# Reading a minibinder's interface with ribosomal protein uL11

A methionine flanked by lysine-rich sequence sits on a strand of our target, archaeal large ribosomal subunit protein uL11, beside a nonpolar helical surface. Facing it is a 77-residue minibinder. Every structure and outcome here is computed, not measured.

Target: MSKKMMKFLIKAGEATPGPPLGTVLGPLGINTGKLVAEMNQKTQQYKGMKIPVKVIIDMTTKLFEVEVGAPPTSDLLRQAAGLEKGTADGSVVGDISMDKVQEVARQKAKFMNSPDEAKALKEVIGTCKSIGLTVDGKPAKDLLAQL

Starting binder: SNFHFGLPEALAVMAAIELLERQEEPTPEVRRLERAIEDFFEFLENNEKWERSPRKQRELKRLFDRVMRAYRELARQ

That methionine is target M6. The binder's first helix runs across it and target L28, while its second helix covers target F8 and P20. Target residues are always labelled as such; all others are the binder's. Each step modifies the baseline, the best design so far.

## Step 1

Q: Can I to F at position 17, with L to W at position 44, be considered beneficial?

A: No, it is predicted to be severely detrimental. I17 rests on target M6, and L44 on target P20 and T23. The variant cannot be placed reliably, perhaps because one or both rings crowd these surfaces.

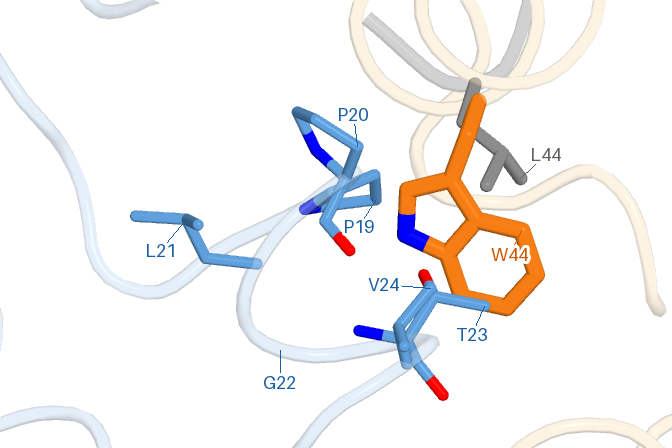
L to W at position 44, overlaid on the earlier pose, with the old side chain gray, the new orange, and target residues including P20 and T23 blue. These views use one predicted model apiece and draw its polar contacts as dashes; a bond that most other predictions lack is treated as absent in the text.

## Step 2

Q: Would F to Y at position 41, with E to L at position 48, make a stronger or weaker candidate?

A: Much weaker, the prediction suggests, with no dependable binding arrangement. E48 ordinarily touches target P19, and F41 meets target F8, P20 and V24. Burying a hydroxyl there could be costly, though neither substitution is isolated.

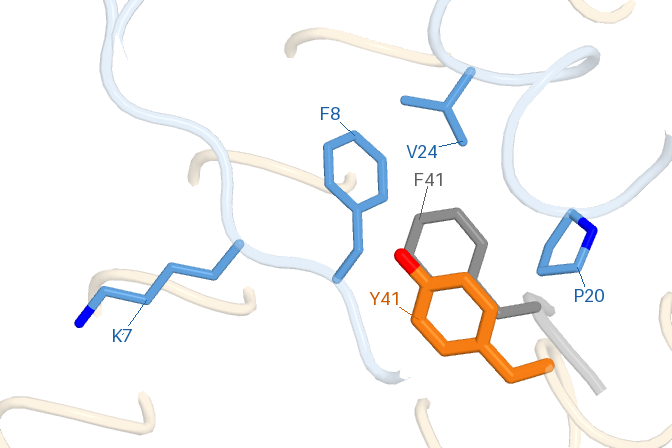
F to Y at position 41, near target F8, P20 and V24.

## Step 3

Q: Will F to S at position 5, with M to E at position 14, make binding worse?

A: Yes, far worse as modelled. F5 covers target T23 and V24; M14 spans target K4, M6, L28 and M59. The variant docks uncertainly, plausibly because polar groups suit these largely greasy patches poorly.

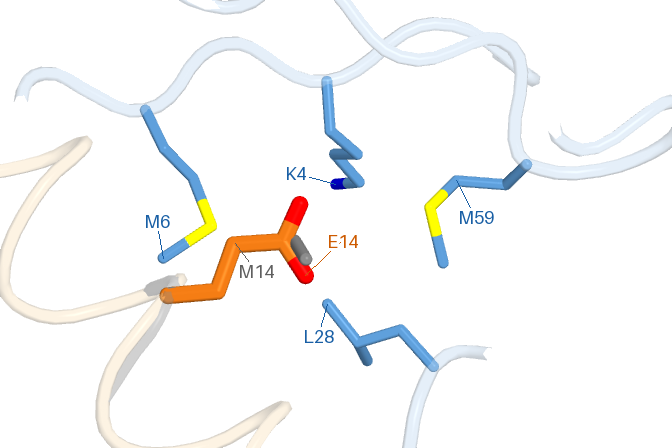
M to E at position 14, overlaid on the earlier pose near target M6 and L28.

## Step 4

Q: Is E to D at position 21, with E to P at position 48, predicted to strengthen binding?

A: Yes, it appears stronger, and both enter the baseline. D21 keeps the contact with target M5 and the salt bridge to target K7, while P48 still meets target P19. Proline may stiffen its loop, but the contacts leave the gain unexplained.

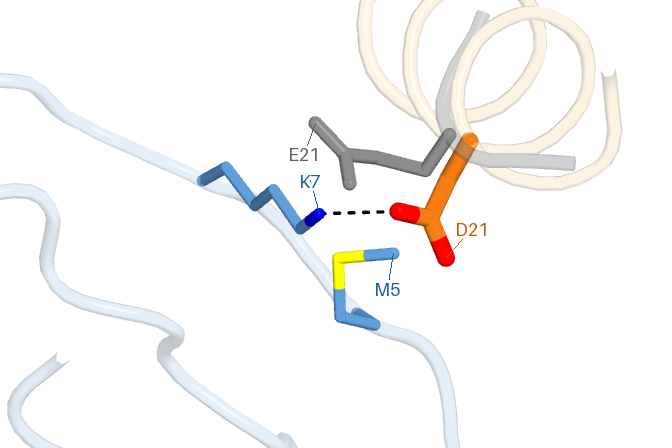
E to D at position 21, beside target M5 and K7.

## Step 5

Q: Does L to F at position 7, with M to V at position 14, render the binder less effective?

A: No, it is computed to be about equally effective, so the baseline stands. F7 inherits leucine's contact with target L28. The shorter V14 no longer reaches that residue but retains target K4 and M6.

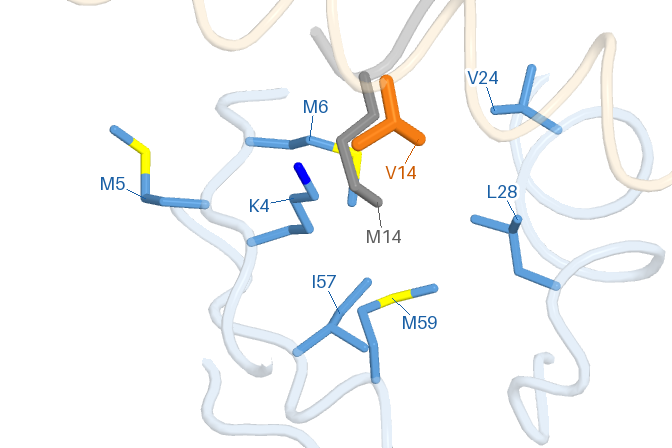
M to V at position 14, near target K4, M6 and L28.

## Step 6

Q: Which way does binding move with L to K at position 7 and E to R at position 18?

A: Downward, in the prediction. K7 only grazes target L28, where leucine sat snugly. R18 preserves the hydrogen bond to target M5's backbone but brings positive charge near target K4, and D21 loses its salt bridge. Repulsion and poorer packing may both contribute.

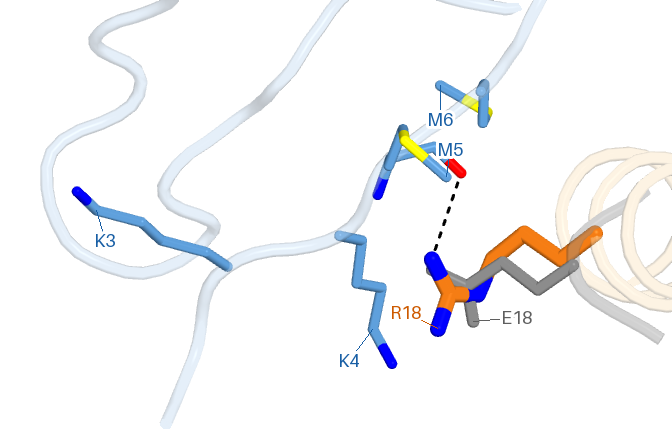
E to R at position 18, beside target K4 and M5.

## Step 7

Q: Can F to A at position 5, with A to L at position 10, be regarded as helpful?

A: No, it is predicted to be very harmful, leaving no trustworthy complex. Alanine removes the ring covering target T23 and V24, while leucine may overfill A10's place against target P27 and L28.

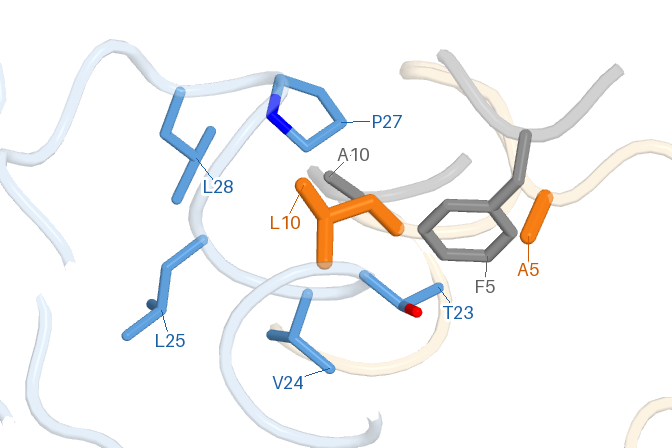
F to A at position 5 and A to L at position 10, near target T23, V24, P27 and L28.

## Step 8

Q: Would V to L at position 13, with F to L at position 41, give a stronger or weaker binder?

A: Stronger, by the prediction, and both are carried forward. V13 only brushes target M6, whereas L13 reaches target V24. L41 loosens phenylalanine's hold on target F8, P20 and V24, so the pair may redistribute nonpolar bulk more comfortably.

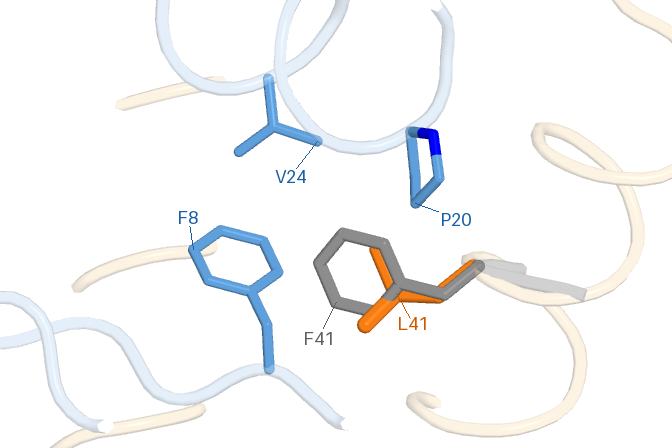
F to L at position 41, near target F8, P20 and V24.

## Step 9

Q: Is M to A at position 14, with I to M at position 17, going to worsen binding?

A: No, modelled binding improves, and both join the baseline. A14 keeps only target M6, while position 17 shifts from target M5 and M6 to target M6 and K7. Flexible methionine may follow the strand better than branched isoleucine.

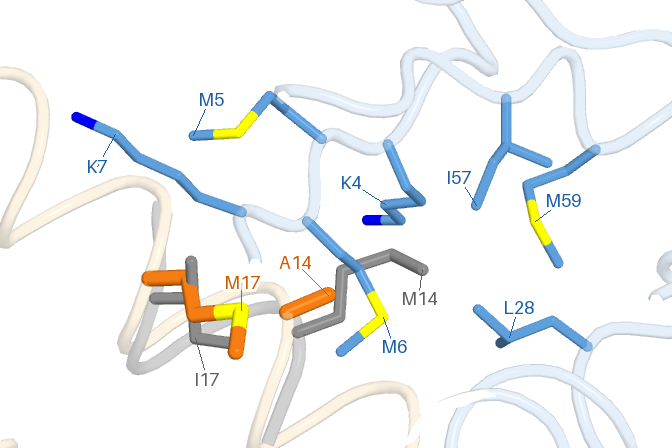
M to A at position 14 and I to M at position 17, around target M6 and K7.

## Step 10

Q: Is A to M at position 14, with M to Q at position 17, predicted to tighten binding?

A: No, it appears comparable, and neither is kept. M14 regains target K4, L28 and M59, and Q17 adds a hydrogen bond to target K7's backbone. Extra contacts need not mean a better design.

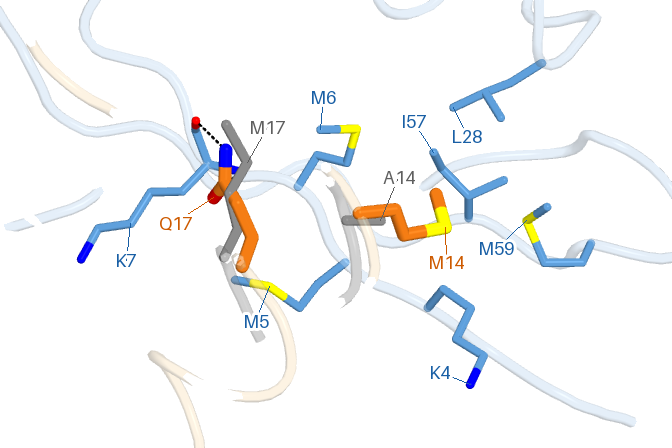
A to M at position 14 and M to Q at position 17, around target M6 and K7.

## Step 11

Q: Does A to E at position 14, with L to F at position 44, make the binder less effective?

A: Yes, far less in the prediction, which finds no convincing placement. A charge replacing alanine against target M6, or a ring replacing leucine against target P20 and T23, could be responsible.

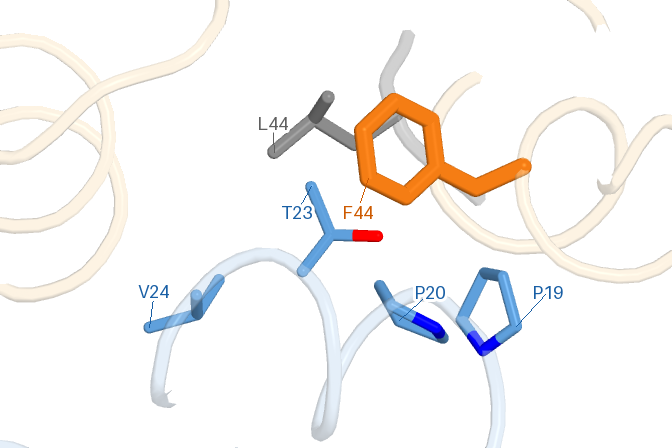
L to F at position 44, near target P20 and T23.

## Step 12

Q: Where does binding go with L to P at position 7 and D to E at position 21?

A: Nowhere; predicted binding stays about flat, and the baseline holds. P7 trades target L28 for target P27. D21 now pairs with target K54, and the longer E21 bridges both target K7 and K54 without evident net benefit.

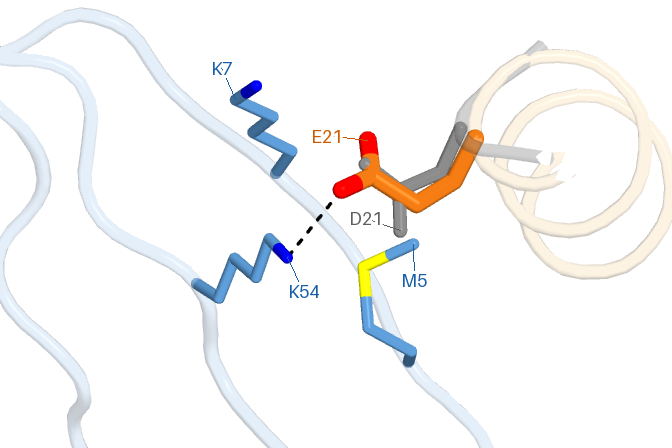
D to E at position 21, near target K7 and K54.

## Step 13

Q: Can A to M at position 14, with R to E at position 22, be called beneficial?

A: No, it is computed to be inconsequential, and neither is adopted. M14 again extends to target K4, L28 and M59, while position 22 makes no lasting contact either way. Alanine apparently suffices at position 14.

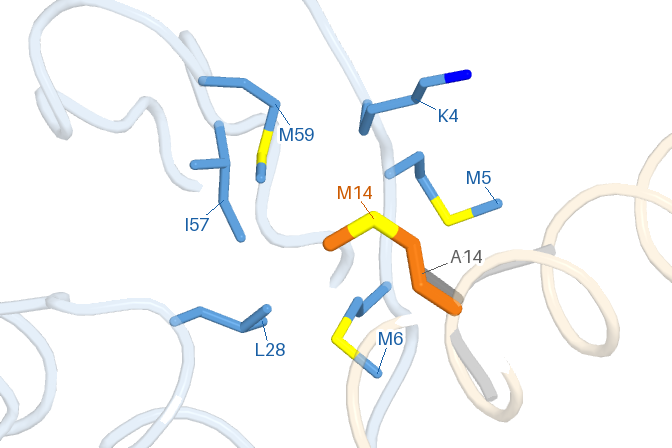
A to M at position 14, near target M6, L28 and M59.

## Step 14

Q: Would L to S at position 13, with L to Y at position 44, strengthen or weaken the candidate?

A: Weaken it greatly, as modelled, leaving its placement uncertain. Serine probably cannot replace L13's packing against target M6 and V24, and tyrosine may crowd target P20 and T23.

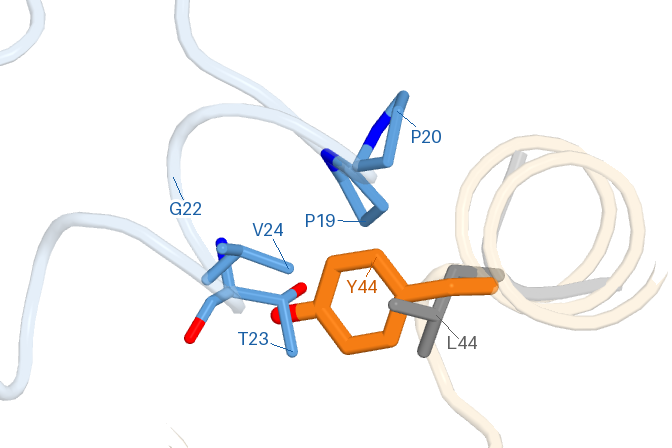
L to Y at position 44, overlaid on the earlier pose near target P20 and T23.

## Step 15

Q: Will F to L at position 5, with L to E at position 41, make binding worse?

A: Yes, it is expected to be worse. L5 merely skims target T23 and P27, giving up phenylalanine's grip on target T23 and V24. E41 still meets target F8 and P20, but these nonpolar neighbours presumably compensate its charge poorly for lost water.

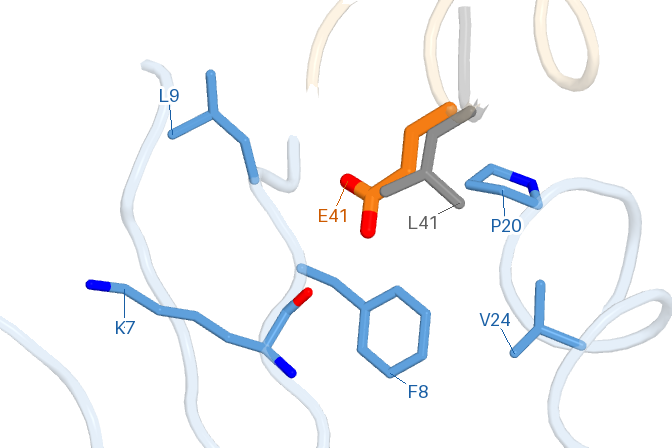
L to E at position 41, near target F8 and P20.

## Step 16

Q: Is L to W at position 11, with F to Y at position 40, predicted to improve binding?

A: No, it appears much weaker. W11 leaves target L28 for target K4 and M59, and Y40 loses a faint touch on target V24. Uncovering target L28 may matter, but the contacts hardly explain so large a drop.

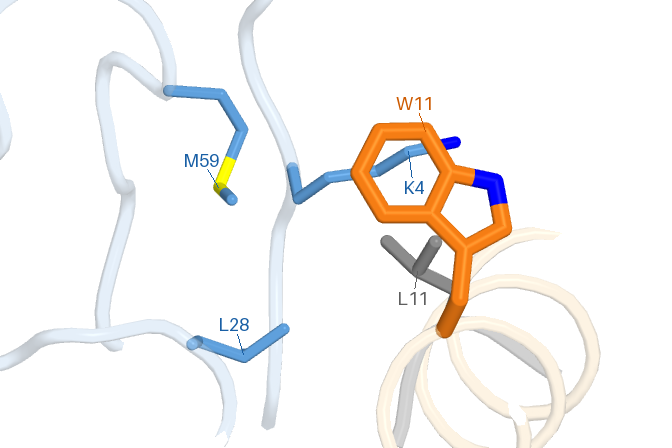
L to W at position 11, near target K4, L28 and M59.

## Step 17

Q: Does M to Q at position 17, with E to F at position 45, reduce the binder's effectiveness?

A: Yes, sharply, in the prediction. Q17 hydrogen-bonds to target K7's backbone but leaves target M6, while F45 touches target P20 as glutamate did. Glutamine is tolerated alongside M14 in step 10, so either it needs that larger neighbour or F45 may be at fault.

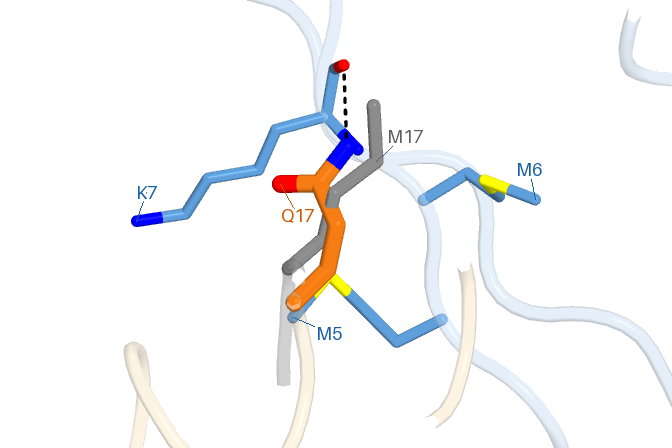
M to Q at position 17, beside target M6 and K7.

## Step 18

Q: Which direction does binding take with L to Q at position 11 and D to E at position 21?

A: Neither; modelled binding is roughly level, and the baseline remains. Q11 retains little of leucine's contact with target L28, while E21 again adds a salt bridge to target K7. The effects may be small or may cancel.

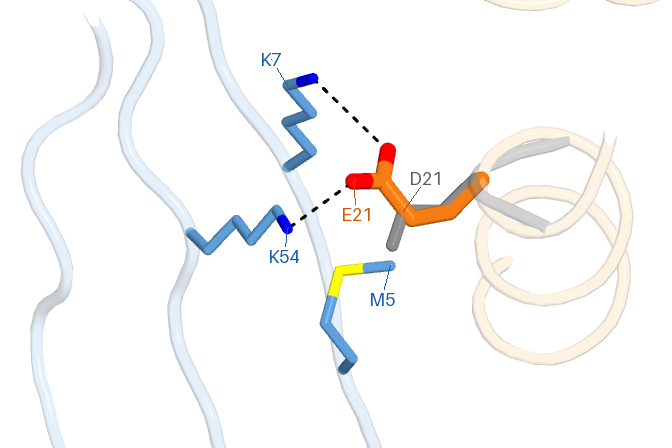
D to E at position 21, beside target M5, K7 and K54.

## Step 19

Q: Can D to L at position 21, with L to Y at position 44, be regarded as beneficial?

A: No, it is predicted to be highly detrimental, and no credible complex emerges. Leucine cannot reproduce the salt bridge to target K54, and tyrosine may again be too bulky for target P20 and T23.

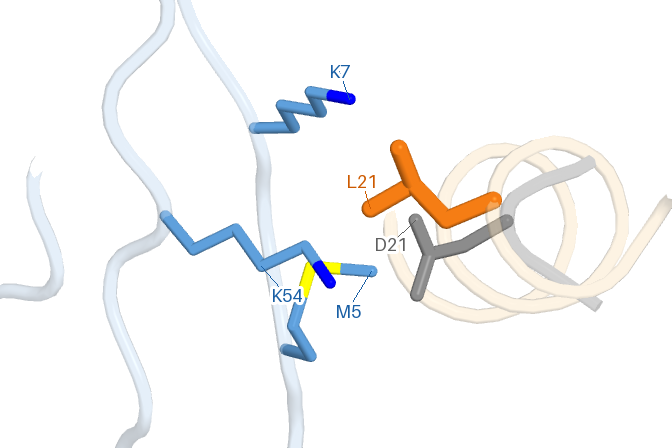
D to L at position 21, overlaid on the earlier pose near target K7 and K54.

## What this target wants

The best design comes from step 9 and is predicted to bind far better than the start. It carries L13, A14, M17, D21, L41 and P48.

Final binder: SNFHFGLPEALALAAAMELLDRQEEPTPEVRRLERAIEDFLEFLENNPKWERSPRKQRELKRLFDRVMRAYRELARQ

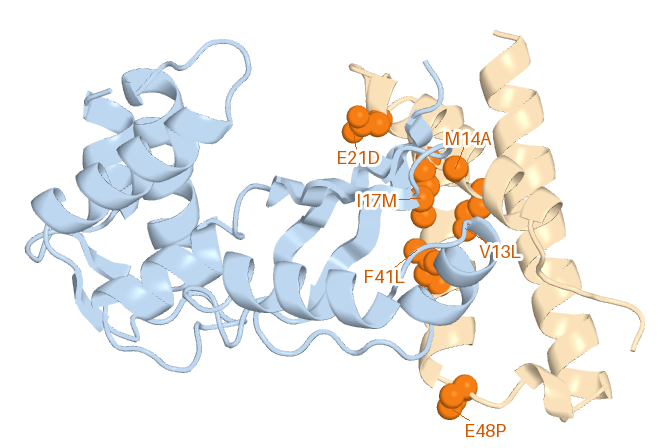
The final complex, with target pale blue, binder pale orange, and side chains differing from the start as orange spheres.

The predictions favor a fitted nonpolar face: F5 on target T23 and V24, small A10 against target P27 and L28, L13 and M17 around target M6, and L41 and L44 around target P20, with P48 beside target P19. Position 14 accepts alanine, valine or methionine, and position 7 tolerates several nonpolar shapes. Along the lysine-rich strands, they favor acids: E18 at target M5's backbone, and either aspartate or glutamate at position 21.

They disfavor aromatic rings at position 44, glutamate at position 14, polar groups at position 41, smaller residues at position 5, tryptophan at position 11 and positive charge near target K4. Each warning is inferred from paired substitutions, and the one at position 44 recurs most often.